Student: The target is the uncharacterized Escherichia coli protein YbjN: MTSLVVPGLDTLRQWLDDLGMSFFECDNCQALHLPHMQNFDGVFDAKIDLIDNTILFSAMAEVRPSAVLPLAADLSAINASSLTVKAFLDMQDDNLPKLVVCQSLSVMQGVTYEQFAWFVRQSEEQISMVILEANAHQLLLPTDDEGQNNVTENYFLH

The starting design is a 64-residue minibinder: GKSIDELLERFAKDAADDPVASRREFKRIARENGFSESDVFNAIEKFRKAFKELFPEEYAKLLQ

Folding the sequences together gives this model.
């Protein structure tokens, strides 16, 4: 019988290991960073956080400054197309604009490993779809082989 | 010297033209030299947070 658990970070680490999902931790954060989610162009972070009995799966990408208005115009449709995804622009600091795409799971009353596993895999899929769509519309910071020139990427030339 | 921060500063000068490609090349070289994912992430985050102050002309190019 699968038991309900109010997970702490140690439980989340164990559950990610059970899923076979690689992660790393940084010096000054409590987050479990997911390197496979950081392979999308423009994405500088993807992670799982535990905040106030809520698991938050988020990815953050840098937005082309010229794309802020087109992206802002699209956010309503993006958020309306999913029951669970939250996407928003973060422009609070002096850095480049950021697109945050996230999903959350309340664990206040406990969750099973299976609920966590489904949440992680579903979050990967939903968040990746939003990031790929934004990248396909050239809203994120480009690679050196922009859009229709994708065959000239440095990795292909090395 | 402190090789990962120095390596990142070398690639930072190219970031105004293509920040993603510069960071990707930095990640590739850093991993080849045995730096951990955490080391690479921390270096890039430090750079991102300080880029405007360290390279104001390069930052301005990205706003165009």
């Amino acid at each position: 019988m699968t038991s309900l658990v109010v997970p702490g970070l140690d439980t989340l680490r164990q559950w990610l290991d059970d899923l076979g999902m690689s992660f790393f931790e940084c010096d000054n954060c409590q987050a479990l960073h997911l390197p496979h989610m950081q392979n999308f162009d423009g994405v500088f972070d993807a992670k799982i956080d535990l905040i106030d009995n809520t698991i938050l799966f988020s990815a953050m990408a840098e937005v082309r400054p010229s794309a802020v208005l087109p992206l802002a115009a699209d956010l309503s449709a993006i958020n309306a197309s999913s029951l669970t995804v939250k996407a928003f622009l973060d422009m609070q600091d002096d850095n480049l604009p950021k697109l945050v795409v996230c999903q959350s799971l309340s664990v206040m009353q406990g969750v099973t490993y299976e609920q966590f596993a489904w949440f992680v895999r579903q979050s990967e899929e939903q968040i990746s779809m939003v990031i790929l769509e934004a990248n396909a519309h050239q809203l994120l910071l480009p690679t050196d082989d922009e859009g229709q020139n994708n065959v000239t990427e440095n990795y292909f030339l090395h | 010297g402190k090789s990962i921060d120095e390596l990142l500063e070398r690639f930072a000068k190219d970031a105004a033209d293509d920040p993603v490609a510069s960071r990707r090349e930095f990640k590739r070289i850093a991993r080849e030299n045995g730096f951990s994912e955490s080391d690479v992430f921390n270096a890039i985050e430090k750079f991102r947070k300080a880029f405007k102050e360290l390279f104001p002309e390069e930052y301005a190019k990205l706003l165009q």

Where do they meet?

Tutor: Nothing here is measured in a lab; the structures and the effect of each swap are all computed. Binder helix 3 lies across target F24, H33, P35, F44 and D45. Helix 2 reaches target E62 and the loop from L141 onward, while helix 4 rests on the target's D94–L96 loop.

Student: What does V20W+F41K+N42V do? Binder V20 touches target L141, P142 and T143, F41 sits against target F24, C26, H33 and D45, and N42 grazes target C26 and D27.

Tutor: It is predicted to be strongly deleterious, with no reliable placement of the binder. Putting a charge in place of a well-packed ring may be costly, but no swap is isolated.

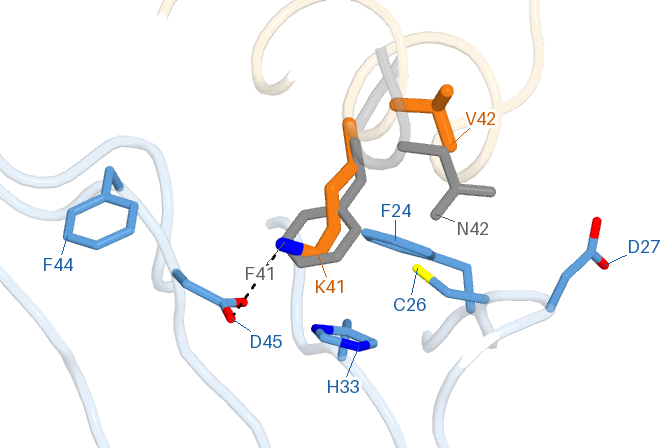
Binder F41K+N42V, with old side chains gray and new ones orange, near target F24, C26, D27 and H33 in blue. These views use one predicted model apiece and draw its polar contacts as dashes; only those that persist from model to model count as bonds in the text.

Student: And V20L+S38K+Y59W, again from the start? Binder V20 meets the target's L141 loop, S38 hydrogen-bonds to target E25's backbone, and Y59 to that of target D94 and N95.

Tutor: The calculation favors it, making it the current lead. K38 keeps the backbone bond, lies along target F24 and C26, and forms a salt bridge with target D27. L20 touches target L141, and W59 covers target N95 and L96. Lysine's long stem and charged tip plausibly suit that patch, though the swaps share the credit.

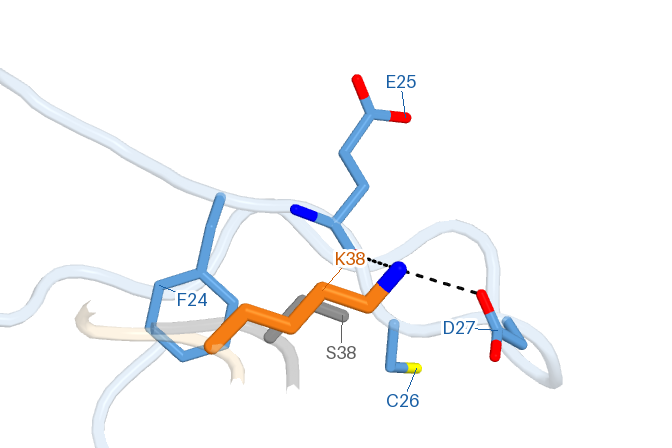
Binder S38K beside target F24, E25, C26 and D27.

Student: What about K38A+F41H+R48K? Binder K38 pairs with target D27, F41 touches target F24, H33 and D45, and R48 meets target F44 and E62.

Tutor: This variant is predicted to be neutral, so the lead stands. The binder shifts, with A38 on target F24, H41 on target F24 and C26, and K48 hydrogen-bonded to target N95. New contacts may offset the lost salt bridges.

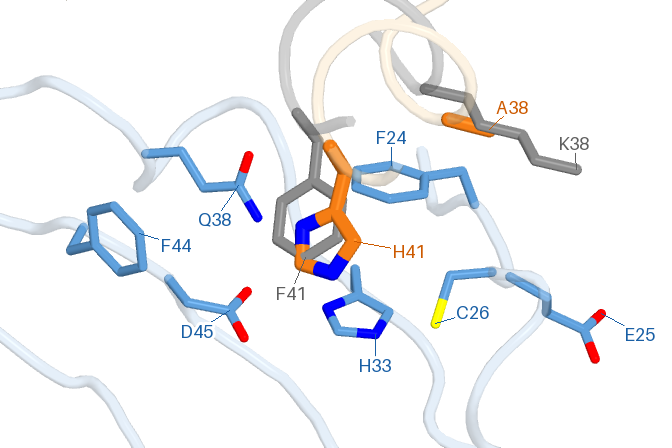
Binder F41H+K38A near target F24, C26, H33 and D45.

Student: How does K38Y+L62W fare? Binder K38 bridges to target D27, and L62 nestles against target P65, L96 and L141.

Tutor: It is heavily disfavored, and no dependable complex emerges. The larger rings may crowd either site.

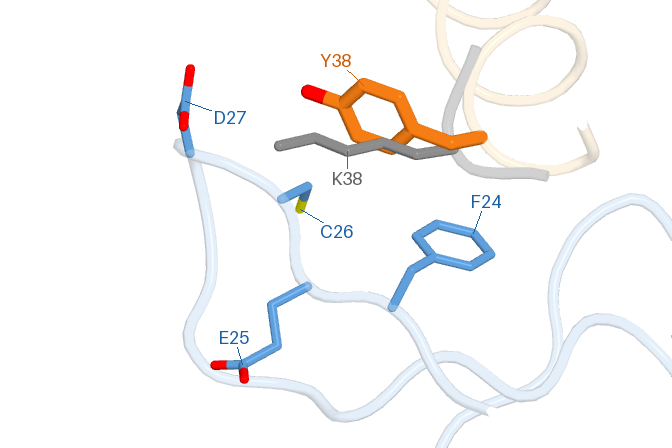
Binder K38Y with target F24, E25, C26 and D27.

Student: And S22A+W59F? Binder S22 has no lasting target contact, while W59 covers target N95 and L96.

Tutor: The prediction is neutral, and the lead is unchanged. A22 stays out of contact, and F59 still touches target L96, suggesting that a smaller aromatic ring can serve here.

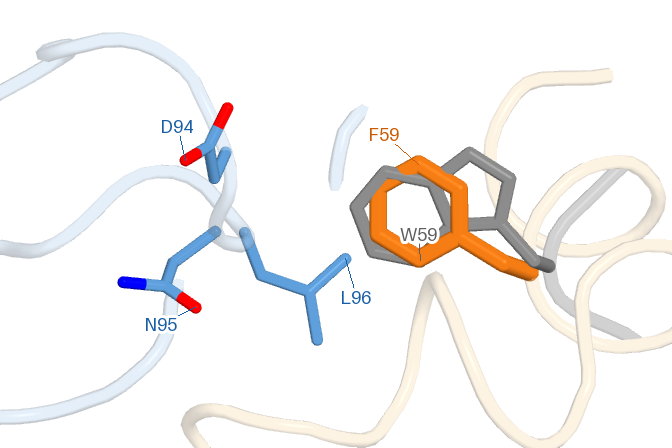
Binder W59F beside target D94, N95 and L96.

Student: What happens with K38I+R48N+W59L? The old residues meet target D27, E62 and L96, respectively.

Tutor: The calculation strongly disfavors it and cannot place the binder with confidence. Removing salt bridges and an aromatic ring together may strip away too much support.

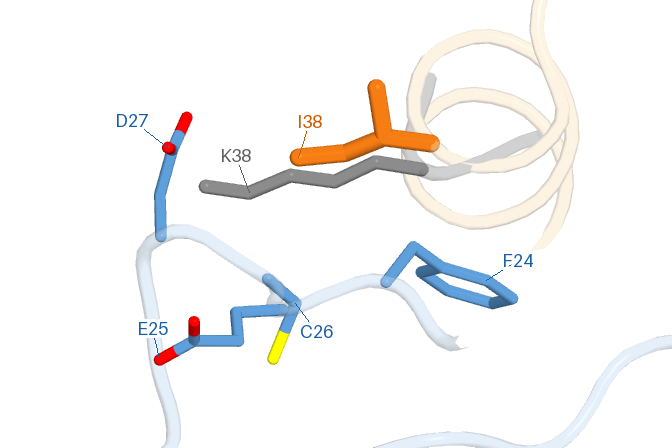
Binder K38I near target F24, E25, C26 and D27.

Student: What of E37W+L62F? Binder E37 lies on target F24 and P35, and L62 on target P65, L96 and L141.

Tutor: This pair is predicted to be highly deleterious, leaving the binding geometry uncertain. As with L62W, a ring may fit poorly at position 62, but E37W could equally be responsible.

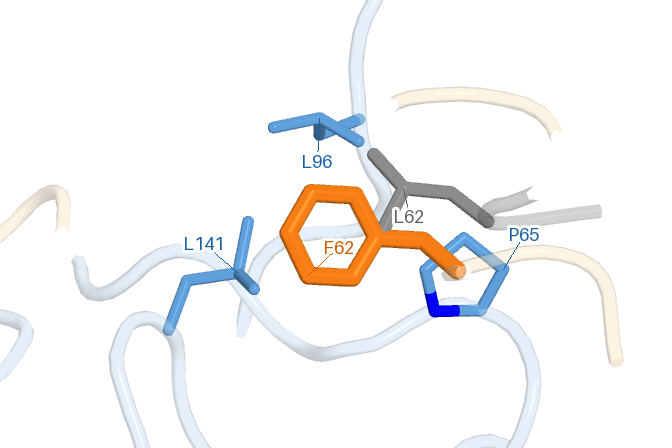
Binder L62F with target P65, L96 and L141.

Student: And L20F+R24L+K38Y+R48L? Binder L20 touches target L141, while the three basic residues pair with target D41, D27 and E62.

Tutor: It is sharply disfavored, with no trustworthy structure to inspect. Trading several positive charges for hydrophobic groups probably suits this acidic surface badly.

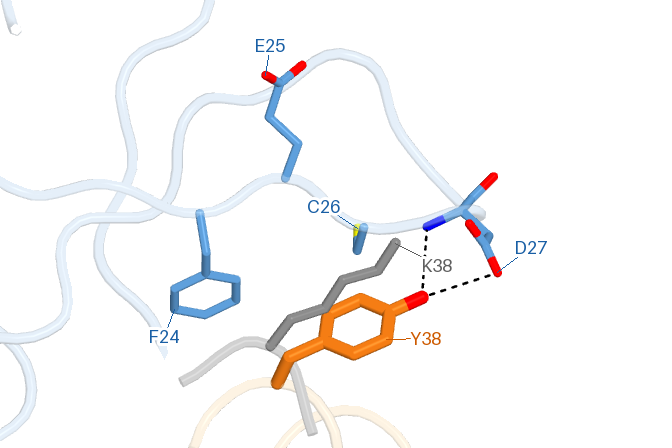
Binder K38Y alongside target F24, E25, C26 and D27.

Student: How about R10I+F41H? Binder R10 makes no consistent contact, and F41 rests on target F24, H33 and D45.

Tutor: The predicted effect is strongly deleterious, and the binder finds no settled position. F41H also appears in a neutral variant, so R10I or the accompanying swaps may matter. The contacts do not explain the difference.

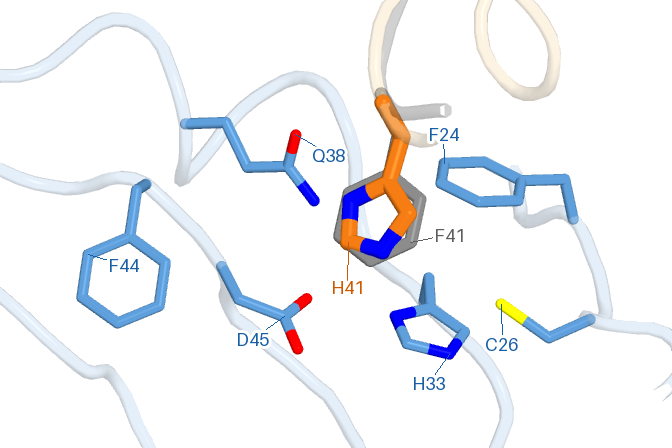
Binder F41H among target F24, H33, F44 and D45.

Student: What does K38L+F41W+W59L give? These positions touch target D27, H33 and N95, respectively, among others.

Tutor: It is disfavored, though less severely. L38 lies on target F24 and C26, W41 adds a hydrogen bond to target D45, and L59 touches target L96. However, the binder shifts, losing L20's contact with target L141 and R48's salt bridge to target E62. Those losses may outweigh the local gain.

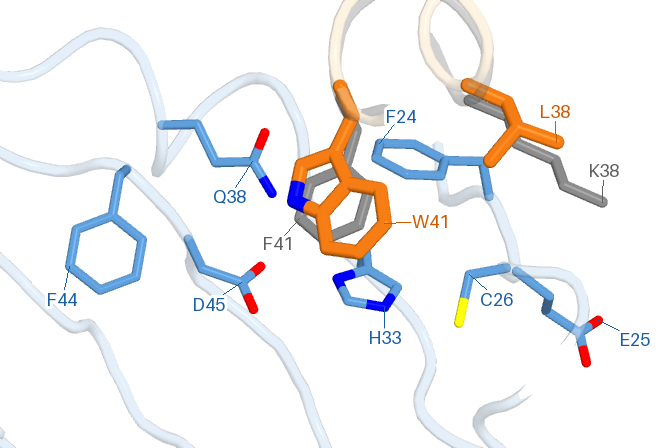
Binder F41W+K38L near target F24, C26, H33 and D45.

Student: And L20V+R23K+R24N+F41L? Binder L20 meets target L141, R23 and R24 pair with target E62 and D41, and F41 sits by target F24 and H33.

Tutor: The calculation disfavors it by a wide margin and yields no credible arrangement. Every side chain shrinks, so lost reach and packing are plausible causes.

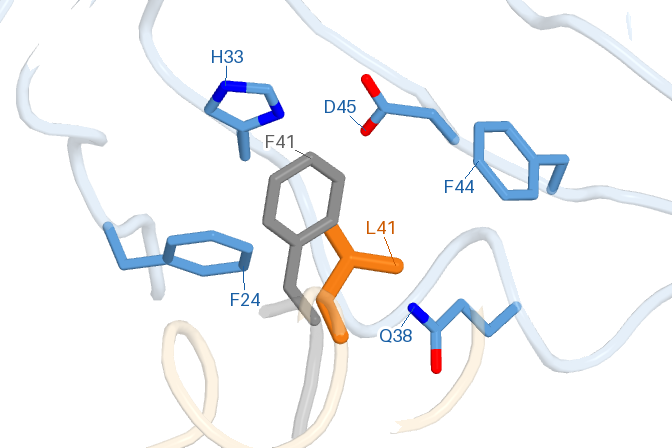
Binder F41L with target F24, H33, F44 and D45.

Student: What about N42D+R48Q+A50L+E53Q? Only binder R48 has steady contacts, with target F44 and E62, and it lies near target K98's positive charge.

Tutor: This variant is predicted to be beneficial and becomes the current lead. The binder shifts, Q48 hydrogen-bonds to target N95, and binder K52 gains a salt bridge and backbone hydrogen bond with target D94. L50 and Q53 make no stable contact, while D42 sits near like-charged target D27. Relieving repulsion from target K98 may help, but R48Q is not tested alone.

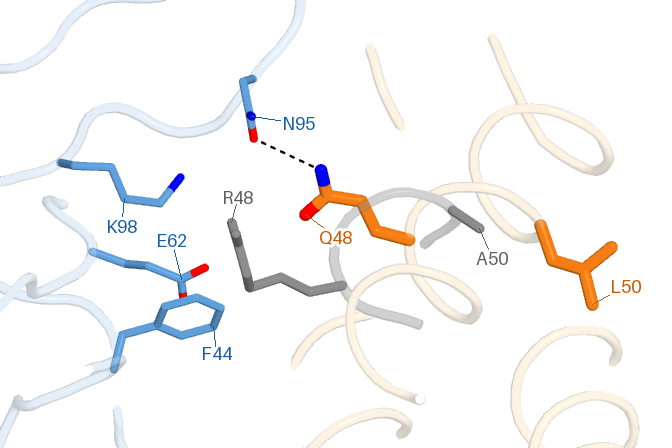
Binder R48Q+A50L, shown with target F44, E62, N95 and K98.

Student: How does F11N+R23N+R28N+E37W do? Binder R23 pairs with target E62, E37 touches target F24 and P35, and F11 and R28 lack regular target partners.

Tutor: It is predicted to be very deleterious, with no clear binding mode. Possible causes include the lost salt bridge, bulk at position 37, or a binder core weakened by F11N.

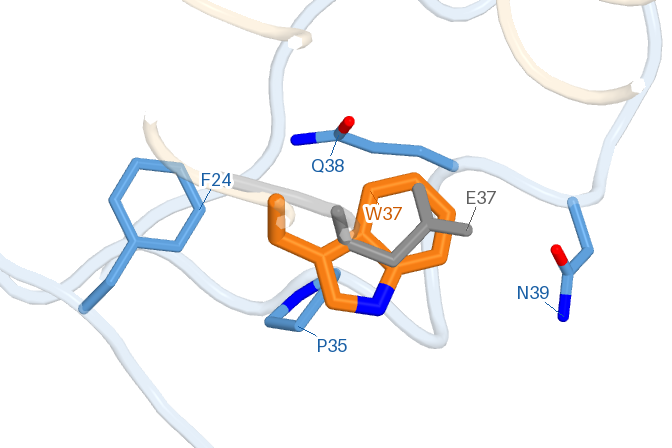
Binder E37W near target F24, P35, Q38 and N39.

Student: And P19F+K49E? Neither old residue consistently touches the target.

Tutor: It is favored by the calculation and takes over as the current lead. Neither new residue makes steady contact either, so direct contacts do not explain the gain. Elsewhere, binder R23 now reaches target F44 and D144, and binder K27 also meets D144, suggesting an indirect effect on helix 2.

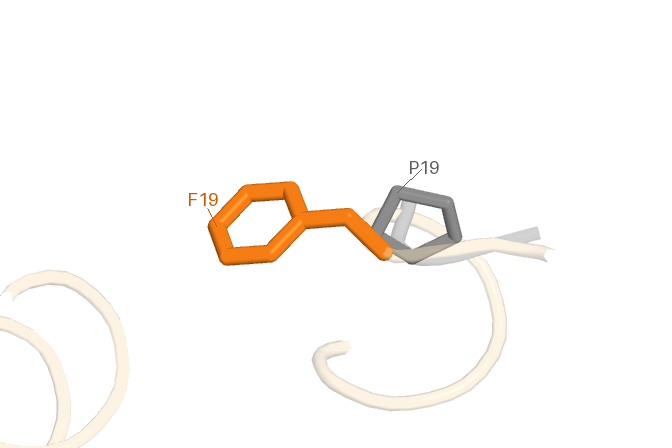
Binder P19F, with no target residue near enough to draw.

Student: What does K38D+Q48S+K52N do? Binder K38 and K52 pair with target D27 and D94, and Q48 hydrogen-bonds to target N95.

Tutor: It is strongly disfavored, and the binder's position becomes unreliable. Both lysine charges disappear, and D38 would probably repel target D27.

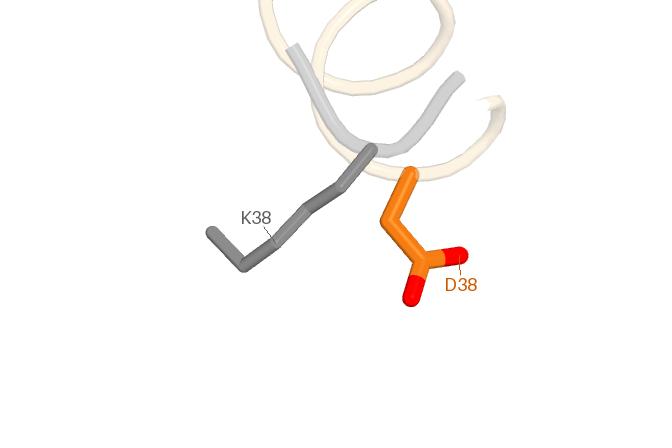
Binder K38D, with the old binder overlaid on the new pose and no target residue near enough to draw.

Student: Which design comes out best overall?

Tutor: The one carrying V20L+S38K+Y59W, N42D+R48Q+A50L+E53Q and P19F+K49E. It is greatly favored over the start, with a confidently predicted interface.

Its sequence is: GKSIDELLERFAKDAADDFLASRREFKRIARENGFSEKDVFDAIEKFQELFKQLFPEEWAKLLQ

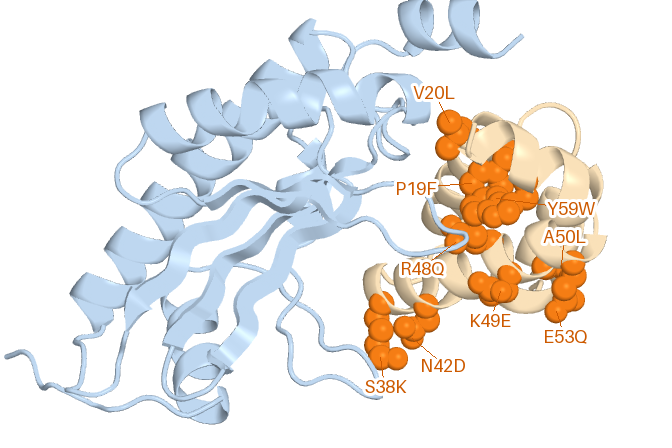
The final complex, with the target pale blue, the binder pale orange and side chains that differ from the start as orange spheres.

Student: So what does this target want from a binder?

Tutor: The predictions favor long, positive side chains facing its acids: binder R23 at target E62 and D144, K27 at D144, R31 at D145, K38 at D27, and K52 at D94. The favored design also offers neutral, polar Q48 to target N95.

For packing, they favor binder F41 against target F24, C26 and H33, an aromatic residue at binder position 59 on the target's D94–L96 loop, and leucines at binder position 20 against target L141 and at 62 and 63 against target L96.

They disfavor variants with large rings at binder positions 37, 38 or 62, a nonaromatic residue at 41, or several interface positive charges removed together. Because the swaps all come in groups, each single-position preference remains an inference.